Point mutations in a minibinder against a bacterial putative pre-16S rRNA nuclease

The starting design is a 65-residue minibinder that lays two helices against its target, a putative pre-16S rRNA nuclease from bacteria. All structures and binding effects described here are computed, not measured.

Target sequence: MKYLGIDFGLKKVGIAVSEGALAEPFRVIRYKDINTLIGQLIKIIKEEEIEKVVVGVSEGEMGRKSKEFGLSLKKVIDLSVENYDETLSTWEAQKLSIEGGVGRKKRHQFEDAFAASLVLQSYLDNKKNV

Starting design: PGRMERISRFYTQVARIGKAAGDRRIYDRGIGTLRQAIAEMALHPDDPDLRRTSRKARAALAELQ

Predicted starting complex, target first:
């Protein structure tokens, strides 16, 4: 089964894909309006033959916006869209490692690509145990 | 680089970040997924690119443990 993982942001979205049990960073999409973003996601879903979408959800305002985005996407695609809650502790550890050994520019690149893949991989790992 | 090399490099880096931060959850995610990637590559013993990638991944895994 092929999955698409999404780390939603207000100006850019991190994308991950999996074929089977292993997720990898796929793409970052910068966008100005949500309809253009959804159109690009529909194209990726078709081209990569995606069968299920997982949207990473954090706490607070961004979590609410991520859920709203997932609902908007579900209205226009004929696929399962599932929210997956990832803990803040994963993000805090990444930030600490970046501050300790890696510059700010590399930290931004990691957040864009890493977040989506870590969310999707965590989802796949929990699903496999069921 | 090929898909399995990208995956191996990514989870090696995740494990290194977890180790440096003292974060067992991130470290275990990186290690566990890197092991899965090695097992997947082992299913294709005749692929020279996967053999090379698997050797690098195993070396990284040994260094991290």
């Amino acid at each position: 089964m092929k999955y698409l993982g999404i780390d939603f942001g207000l100006k850019k979205v991190g994308i991950a894909v999996s074929e089977g049990a292993l997720a990898e960073p796929f793409r970052v999409i910068r966008y100005k309006d949500i309809n253009t973003l959804i159109g690009q996601l529909i194209k990726i879903i078709k081209e990569e033959e995606i069968e299920k979408v997982v949207v990473g959800v954090s706490e607070g305002e961004m979590g609410r916006k991520s859920k709203e985005f997932g609902l908007s996407l579900k209205k226009v695609i004929d696929l399962s869209v599932e929210n997956y809650d990832e803990t803040l502790s994963t993000w805090e550890a990444q930030k600490l490692s970046i501050e300790g050994g890696v510059g700010r520019k590399k930290r931004h690149q990691f957040e864009d690509a890493f977040a989506a893949s870590l969310v999707l991989q965590s989802y796949l790992d929990n699903k496999k145990n069921v | 680089p090929g898909r399995m090399e990208r995956i191996s490099r990514f989870y090696t880096q995740v494990a290194r970040i977890g180790k440096a931060a003292g974060d067992r959850r991130i470290y275990d995610r990186g290690i566990g997924t890197l092991r899965q990637a090695i097992a997947e590559m082992a299913l294709h013993p005749d692929d020279p690119d996967l053999r090379r990638t698997s050797r690098k991944a195993r070396a990284a895994l040994a260094e991290l443990q």

Binder helix 1 supplies most of the interface. Its R3, M4, R6 and I7 meet the strand and loop segment spanning target E19 to E24, while its F10, Y11, Q13 and V14 reach the target helix bearing F114, S117, L118 and Q121. From binder helix 2, R29, T33 and Q36 contact target E86, Q121 and L22, respectively. Each trial mutates the reference, the best design so far, and is compared with it.

1. F10G removes the helix 1 ring that rests against target P25, F114, S117 and L118. What this produces is far weaker predicted binding. The variant cannot be placed reliably on the target, and the starting design remains the reference. Glycine probably leaves a largely hydrophobic patch uncovered and may also loosen the helix.

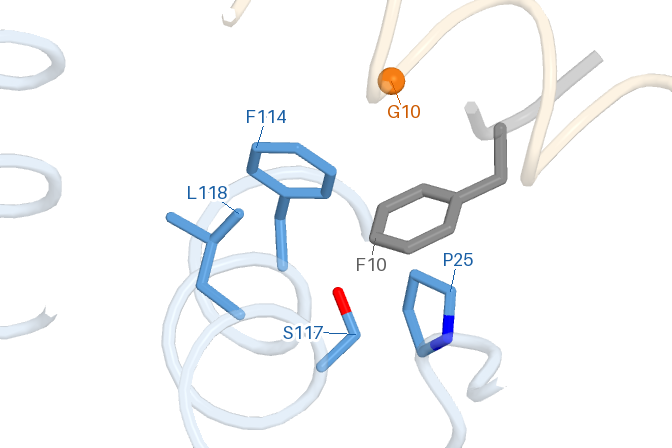
F10G beside target P25, F114, S117 and L118, with the old side chain in gray, the new residue in orange and the target residues in blue. Dashes in these pictures mark polar contacts in a single prediction; the text goes by what most predictions agree on, which may be fewer bonds.

2. R3Y replaces an arginine near the start of helix 1 that hydrogen-bonds to the backbone of target E19. In this binder, the mutation sharply lowers predicted affinity and is dropped. No dependable binding mode emerges. Tyrosine likely cannot reproduce the flexible reach of arginine or its positive charge beside an acidic stretch of the target.

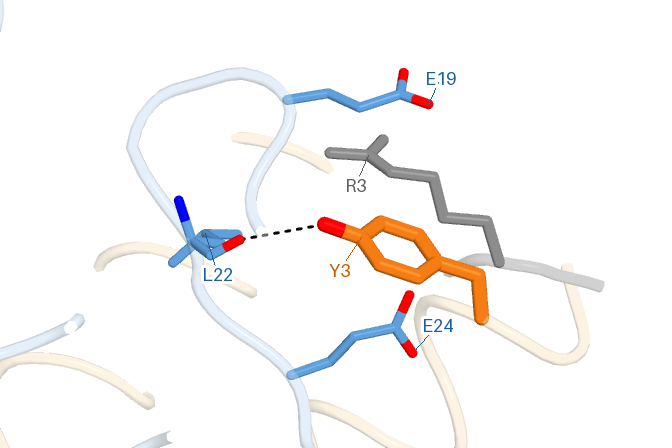
R3Y with target E19, L22 and E24.

3. E40F puts an aromatic ring on helix 2, where the glutamate only grazes target L22. The prediction reads as a large loss in affinity, so the glutamate stays. The variant's placement is uncertain, and so marginal an original contact does not explain the size of the loss.

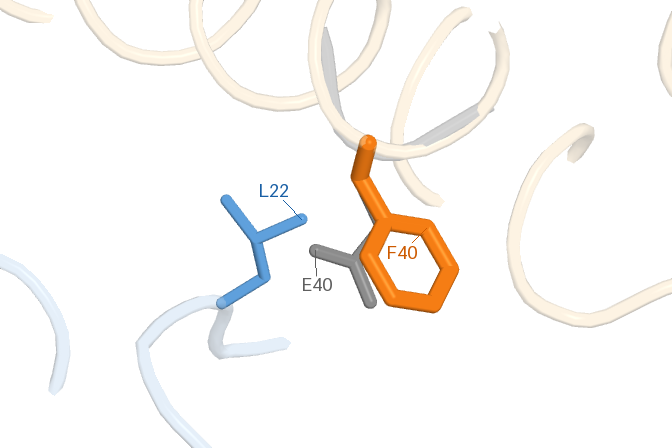
E40F laid onto the earlier design's pose, near target L22.

4. R6N changes the helix 1 arginine that forms a salt bridge with target E24. The computed change in binding is a decrease, and the reference stands. The complex is no longer well defined. Asparagine is shorter and neutral, so loss of the charge pair is the likely cause.

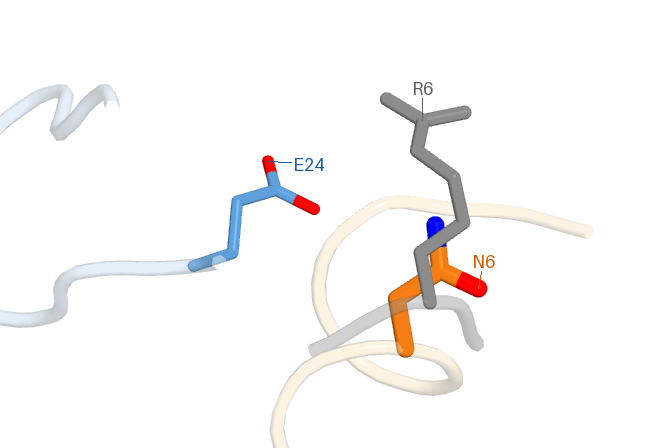
R6N with target E24.

5. Y11F removes the hydroxyl from a helix 1 tyrosine that hydrogen-bonds to the target's A23 backbone, S117 and Q121, and also leans against Q121. The result is much weaker modelled binding, and the mutation is set aside. No reliable arrangement is found. Because the ring is preserved, the loss suggests that this site needs a hydrogen-bonding group as well as aromatic bulk.

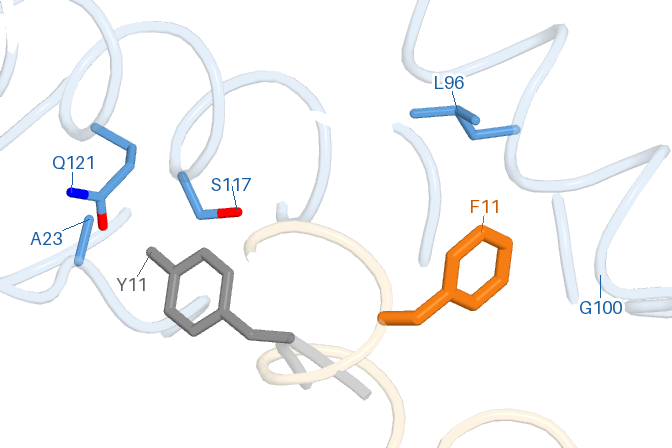
Y11F among target residues including A23, S117 and Q121.

6. R25A shortens a helix 2 arginine that just brushes target T87. This leaves predicted affinity about where it was, and the reference is unchanged. The alanine makes no consistent contact with the target, and the position appears to contribute little to the interface.

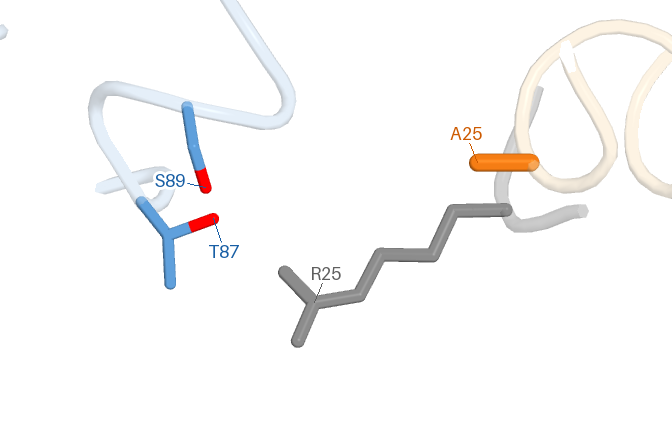
R25A with target T87 and S89.

7. I7L substitutes an isomer for the helix 1 isoleucine lying against target L22 and E24. The calculation points to a large loss in affinity, and isoleucine is retained. The variant has no trustworthy position on the target. The two side chains match in size and differ in branching, which suggests that exact shape matters here.

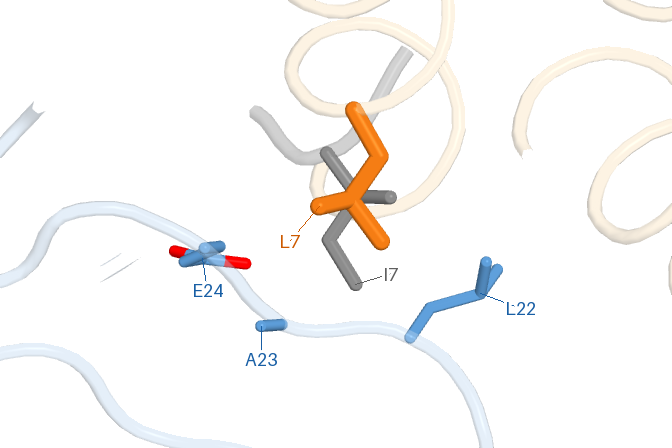
I7L with target L22, A23 and E24.

8. T33V exchanges a hydroxyl for a methyl group on helix 2, where the threonine touches target Q121. Predicted binding registers a decrease, so the mutation is not kept. The new contacts cannot be assigned with confidence. Threonine may better suit a polar neighbor, although it shows no hydrogen bond to the target that would account for the difference.

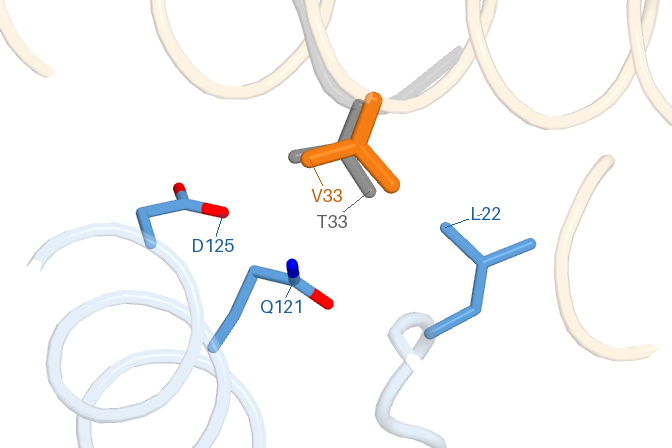
T33V with target L22, Q121 and D125.

9. V14M lengthens the helix 1 side chain that sits against target L118. What follows is far weaker computed binding, and the reference holds. The binder's orientation becomes unclear. A plausible reason is that the space beside the target helix fits a compact valine and is crowded by methionine.

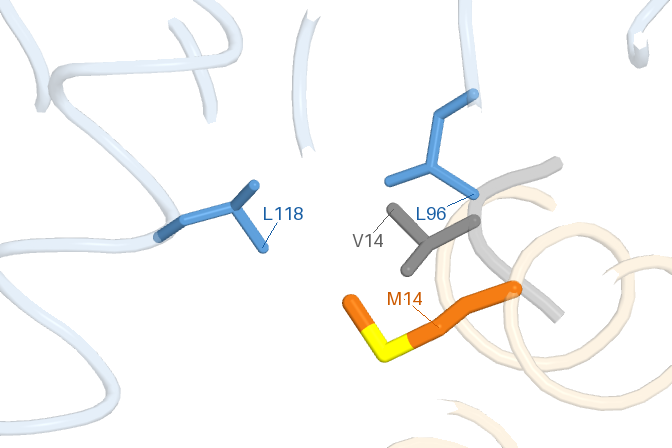
V14M with target L96 and L118.

10. R3H places an imidazole at the helix 1 position where arginine bonds to the backbone of target E19. The mutation lowers predicted affinity and is not carried forward. The histidine lacks that hydrogen bond and only skims target E24. Like tyrosine, it probably falls short of arginine in both reach and positive charge.

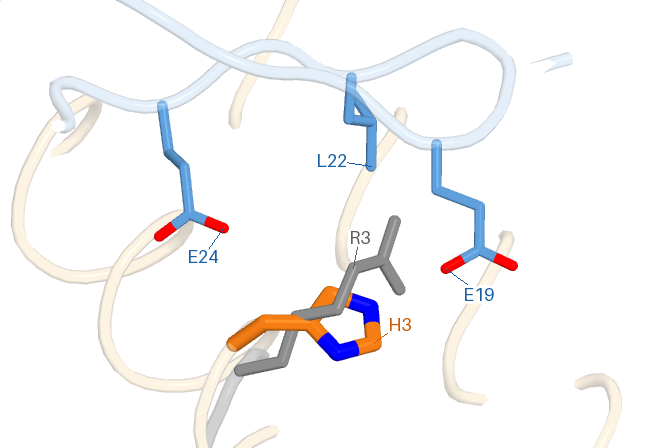
R3H with target E19, L22 and E24.

11. F10D introduces a short acidic side chain on helix 1 in place of the ring contacting target P25, F114, S117 and L118. The prediction indicates a large loss in affinity, and phenylalanine stays. No credible complex is obtained. As with glycine, the ring's hydrophobic surface is gone, and burying a carboxylate in this patch would likely add a further cost.

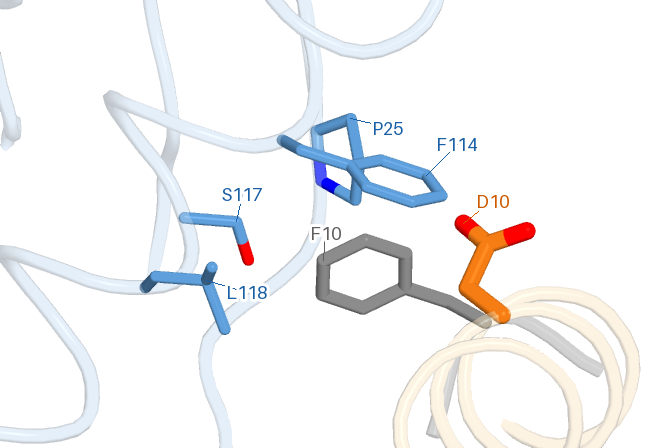
F10D laid onto the earlier design's pose, with target P25, F114, S117 and L118.

12. Q13E converts an amide to a carboxylate on helix 1, where the glutamine rests against target F114. The computed change in binding is an increase, and this variant becomes the reference. The glutamate touches target F114 just as the glutamine did, so the contacts do not explain the gain. Longer-range attraction to basic target residues is one possibility.

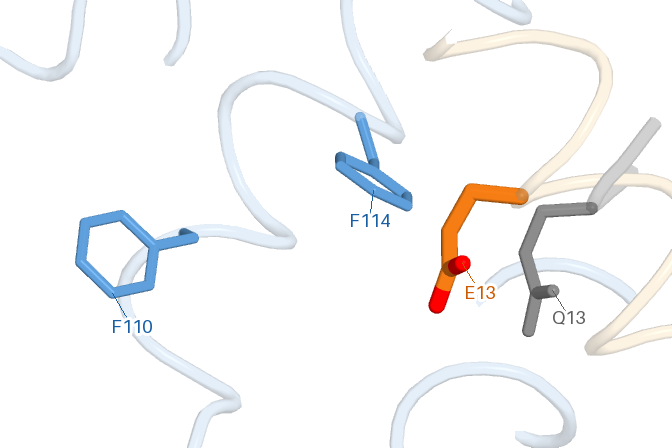
Q13E with target F110 and F114.

13. I7N, made on the reference carrying Q13E, puts a polar amide where the helix 1 isoleucine meets target L22 and E24. It produces far weaker predicted binding and is discarded. The binder cannot be positioned with any certainty. Taken with I7L, this suggests that the site needs both a nonpolar surface and the shape of isoleucine.

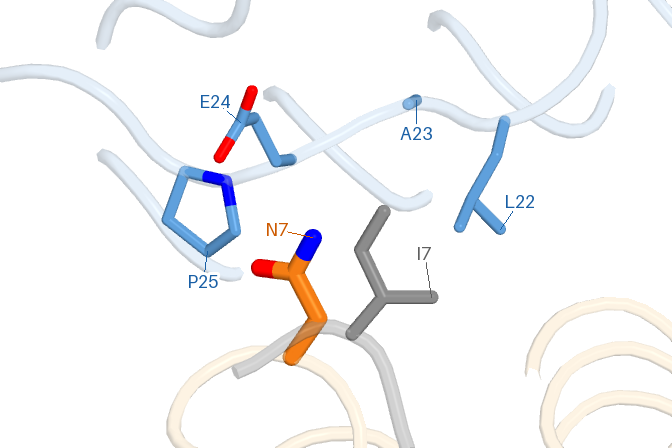
I7N with target L22, A23, E24 and P25.

14. R29L replaces the helix 2 arginine that forms a salt bridge with target E86. Its effect is to raise predicted affinity, making Q13E/R29L the reference. The leucine settles against target L118 and Q121. Elsewhere, binder Q36 gains a hydrogen bond to target D125, while binder I26 loses contact with target Q94. Extending the nonpolar contact around target L118 appears to be worth more than the salt bridge.

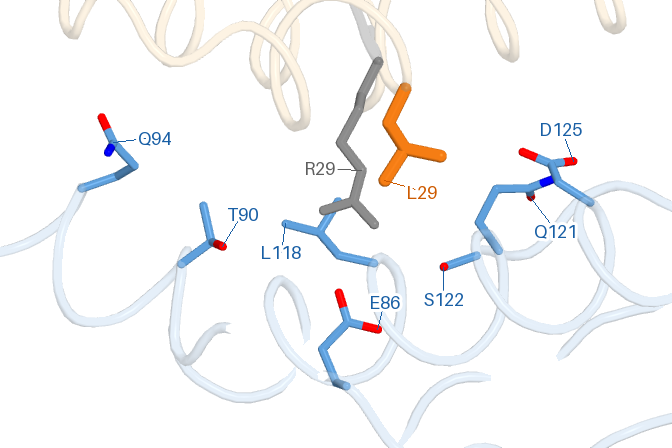
R29L among target residues including E86, L118, Q121 and D125.

15. Y11W enlarges the helix 1 aromatic residue, which in this reference lies against target A23 and Q121 and hydrogen-bonds to the target's A23 backbone, S117 and Q121. The prediction reads as a gain in affinity, and Y11W/Q13E/R29L becomes the reference. Tryptophan keeps only the backbone hydrogen bond but fits against target A23, S117, L118 and Q121. Binder V14 and I17 both gain contact with target F114, and I17 leaves target W91. The indole probably succeeds by offering a broader surface together with the hydrogen-bond donor that phenylalanine lacks.

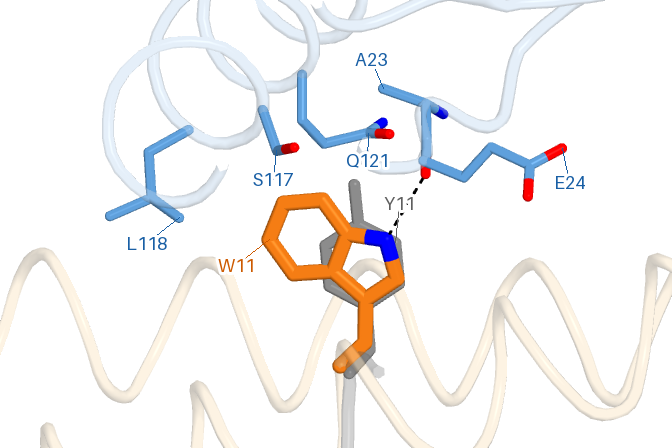
Y11W with target A23, E24, S117, L118 and Q121.

16. Q36K adds a positive charge on helix 2, where the glutamine now hydrogen-bonds to target D125 and K128. Computed binding shows essentially no change, and the reference keeps glutamine. The lysine forms a salt bridge with target D125 but gives up the bond to target K128, and the two effects may roughly cancel.

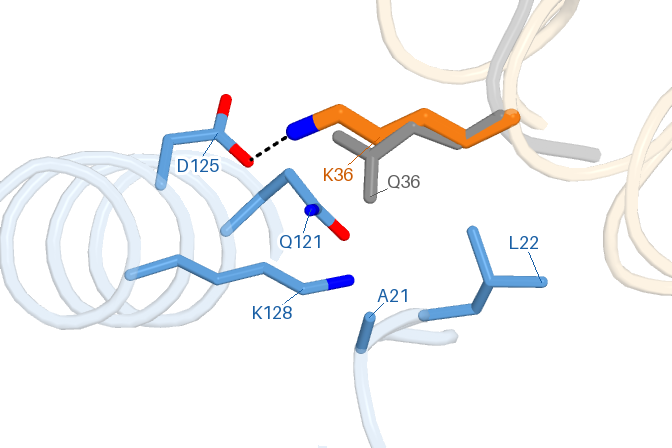
Q36K among target residues including Q121, D125 and K128.

17. F10I puts a smaller, branched hydrophobic residue in place of the helix 1 ring spanning target P25, F114, S117 and L118. What results is far weaker predicted binding, and the reference is unchanged. Isoleucine still reaches target P25 and F114 but not S117 or L118. Binder I7 also loses contact with target E24, as does binder I17 with target F114. Hydrophobicity alone seems insufficient without the breadth of the ring.

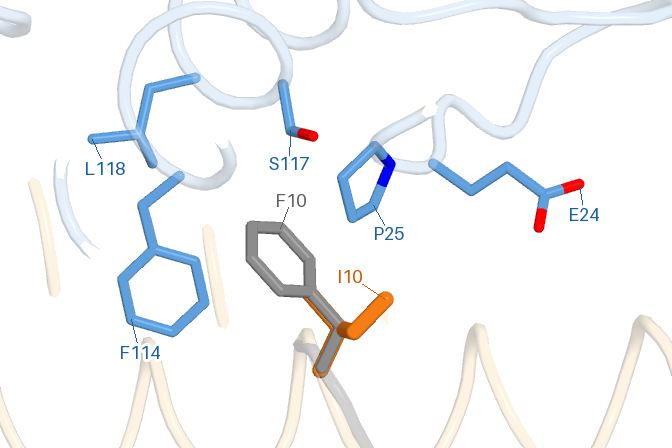
F10I with target E24, P25, F114, S117 and L118.

The best design overall is Y11W/Q13E/R29L. It is predicted to bind far better than the starting design, and its interface is modelled with confidence.

Final design: PGRMERISRFWTEVARIGKAAGDRRIYDLGIGTLRQAIAEMALHPDDPDLRRTSRKARAALAELQ

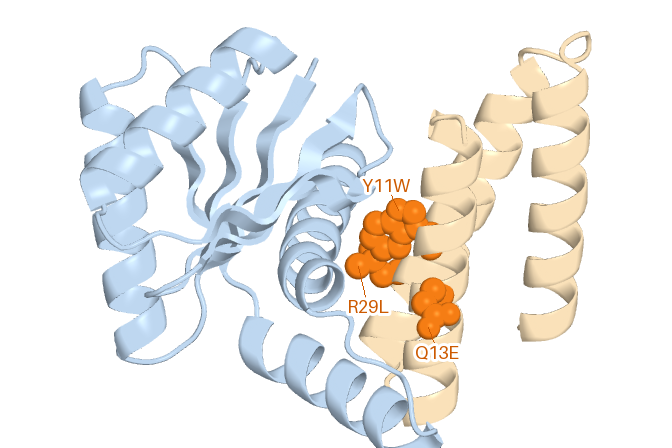
The final complex, with the target in pale blue, the binder in pale orange and the side chains of Y11W/Q13E/R29L as orange spheres.

Against this target, the predictions favor an interface centered on two aromatic residues of binder helix 1. F10 bridges target P25 and the helix bearing F114 and L118. Position 11 needs a ring that can also donate a hydrogen bond to the target A23 backbone, with tryptophan preferred to tyrosine. Around them, the favored binder residues are the beta-branched I7 and V14, against target L22 and L118 respectively, and arginines at positions 3 and 6, facing the target's E19 backbone and E24. Glutamate is preferred to glutamine at binder position 13, for unclear reasons.

On helix 2, the predictions favor leucine at position 29 and threonine at 33, both against target Q121, while position 25 tolerates alanine and position 36 accepts glutamine or lysine. They argue against shrinking or charging binder F10, removing the donor at position 11, reshaping I7 or making it polar, lengthening V14, replacing R3 or R6 with neutral residues, and putting phenylalanine at position 40.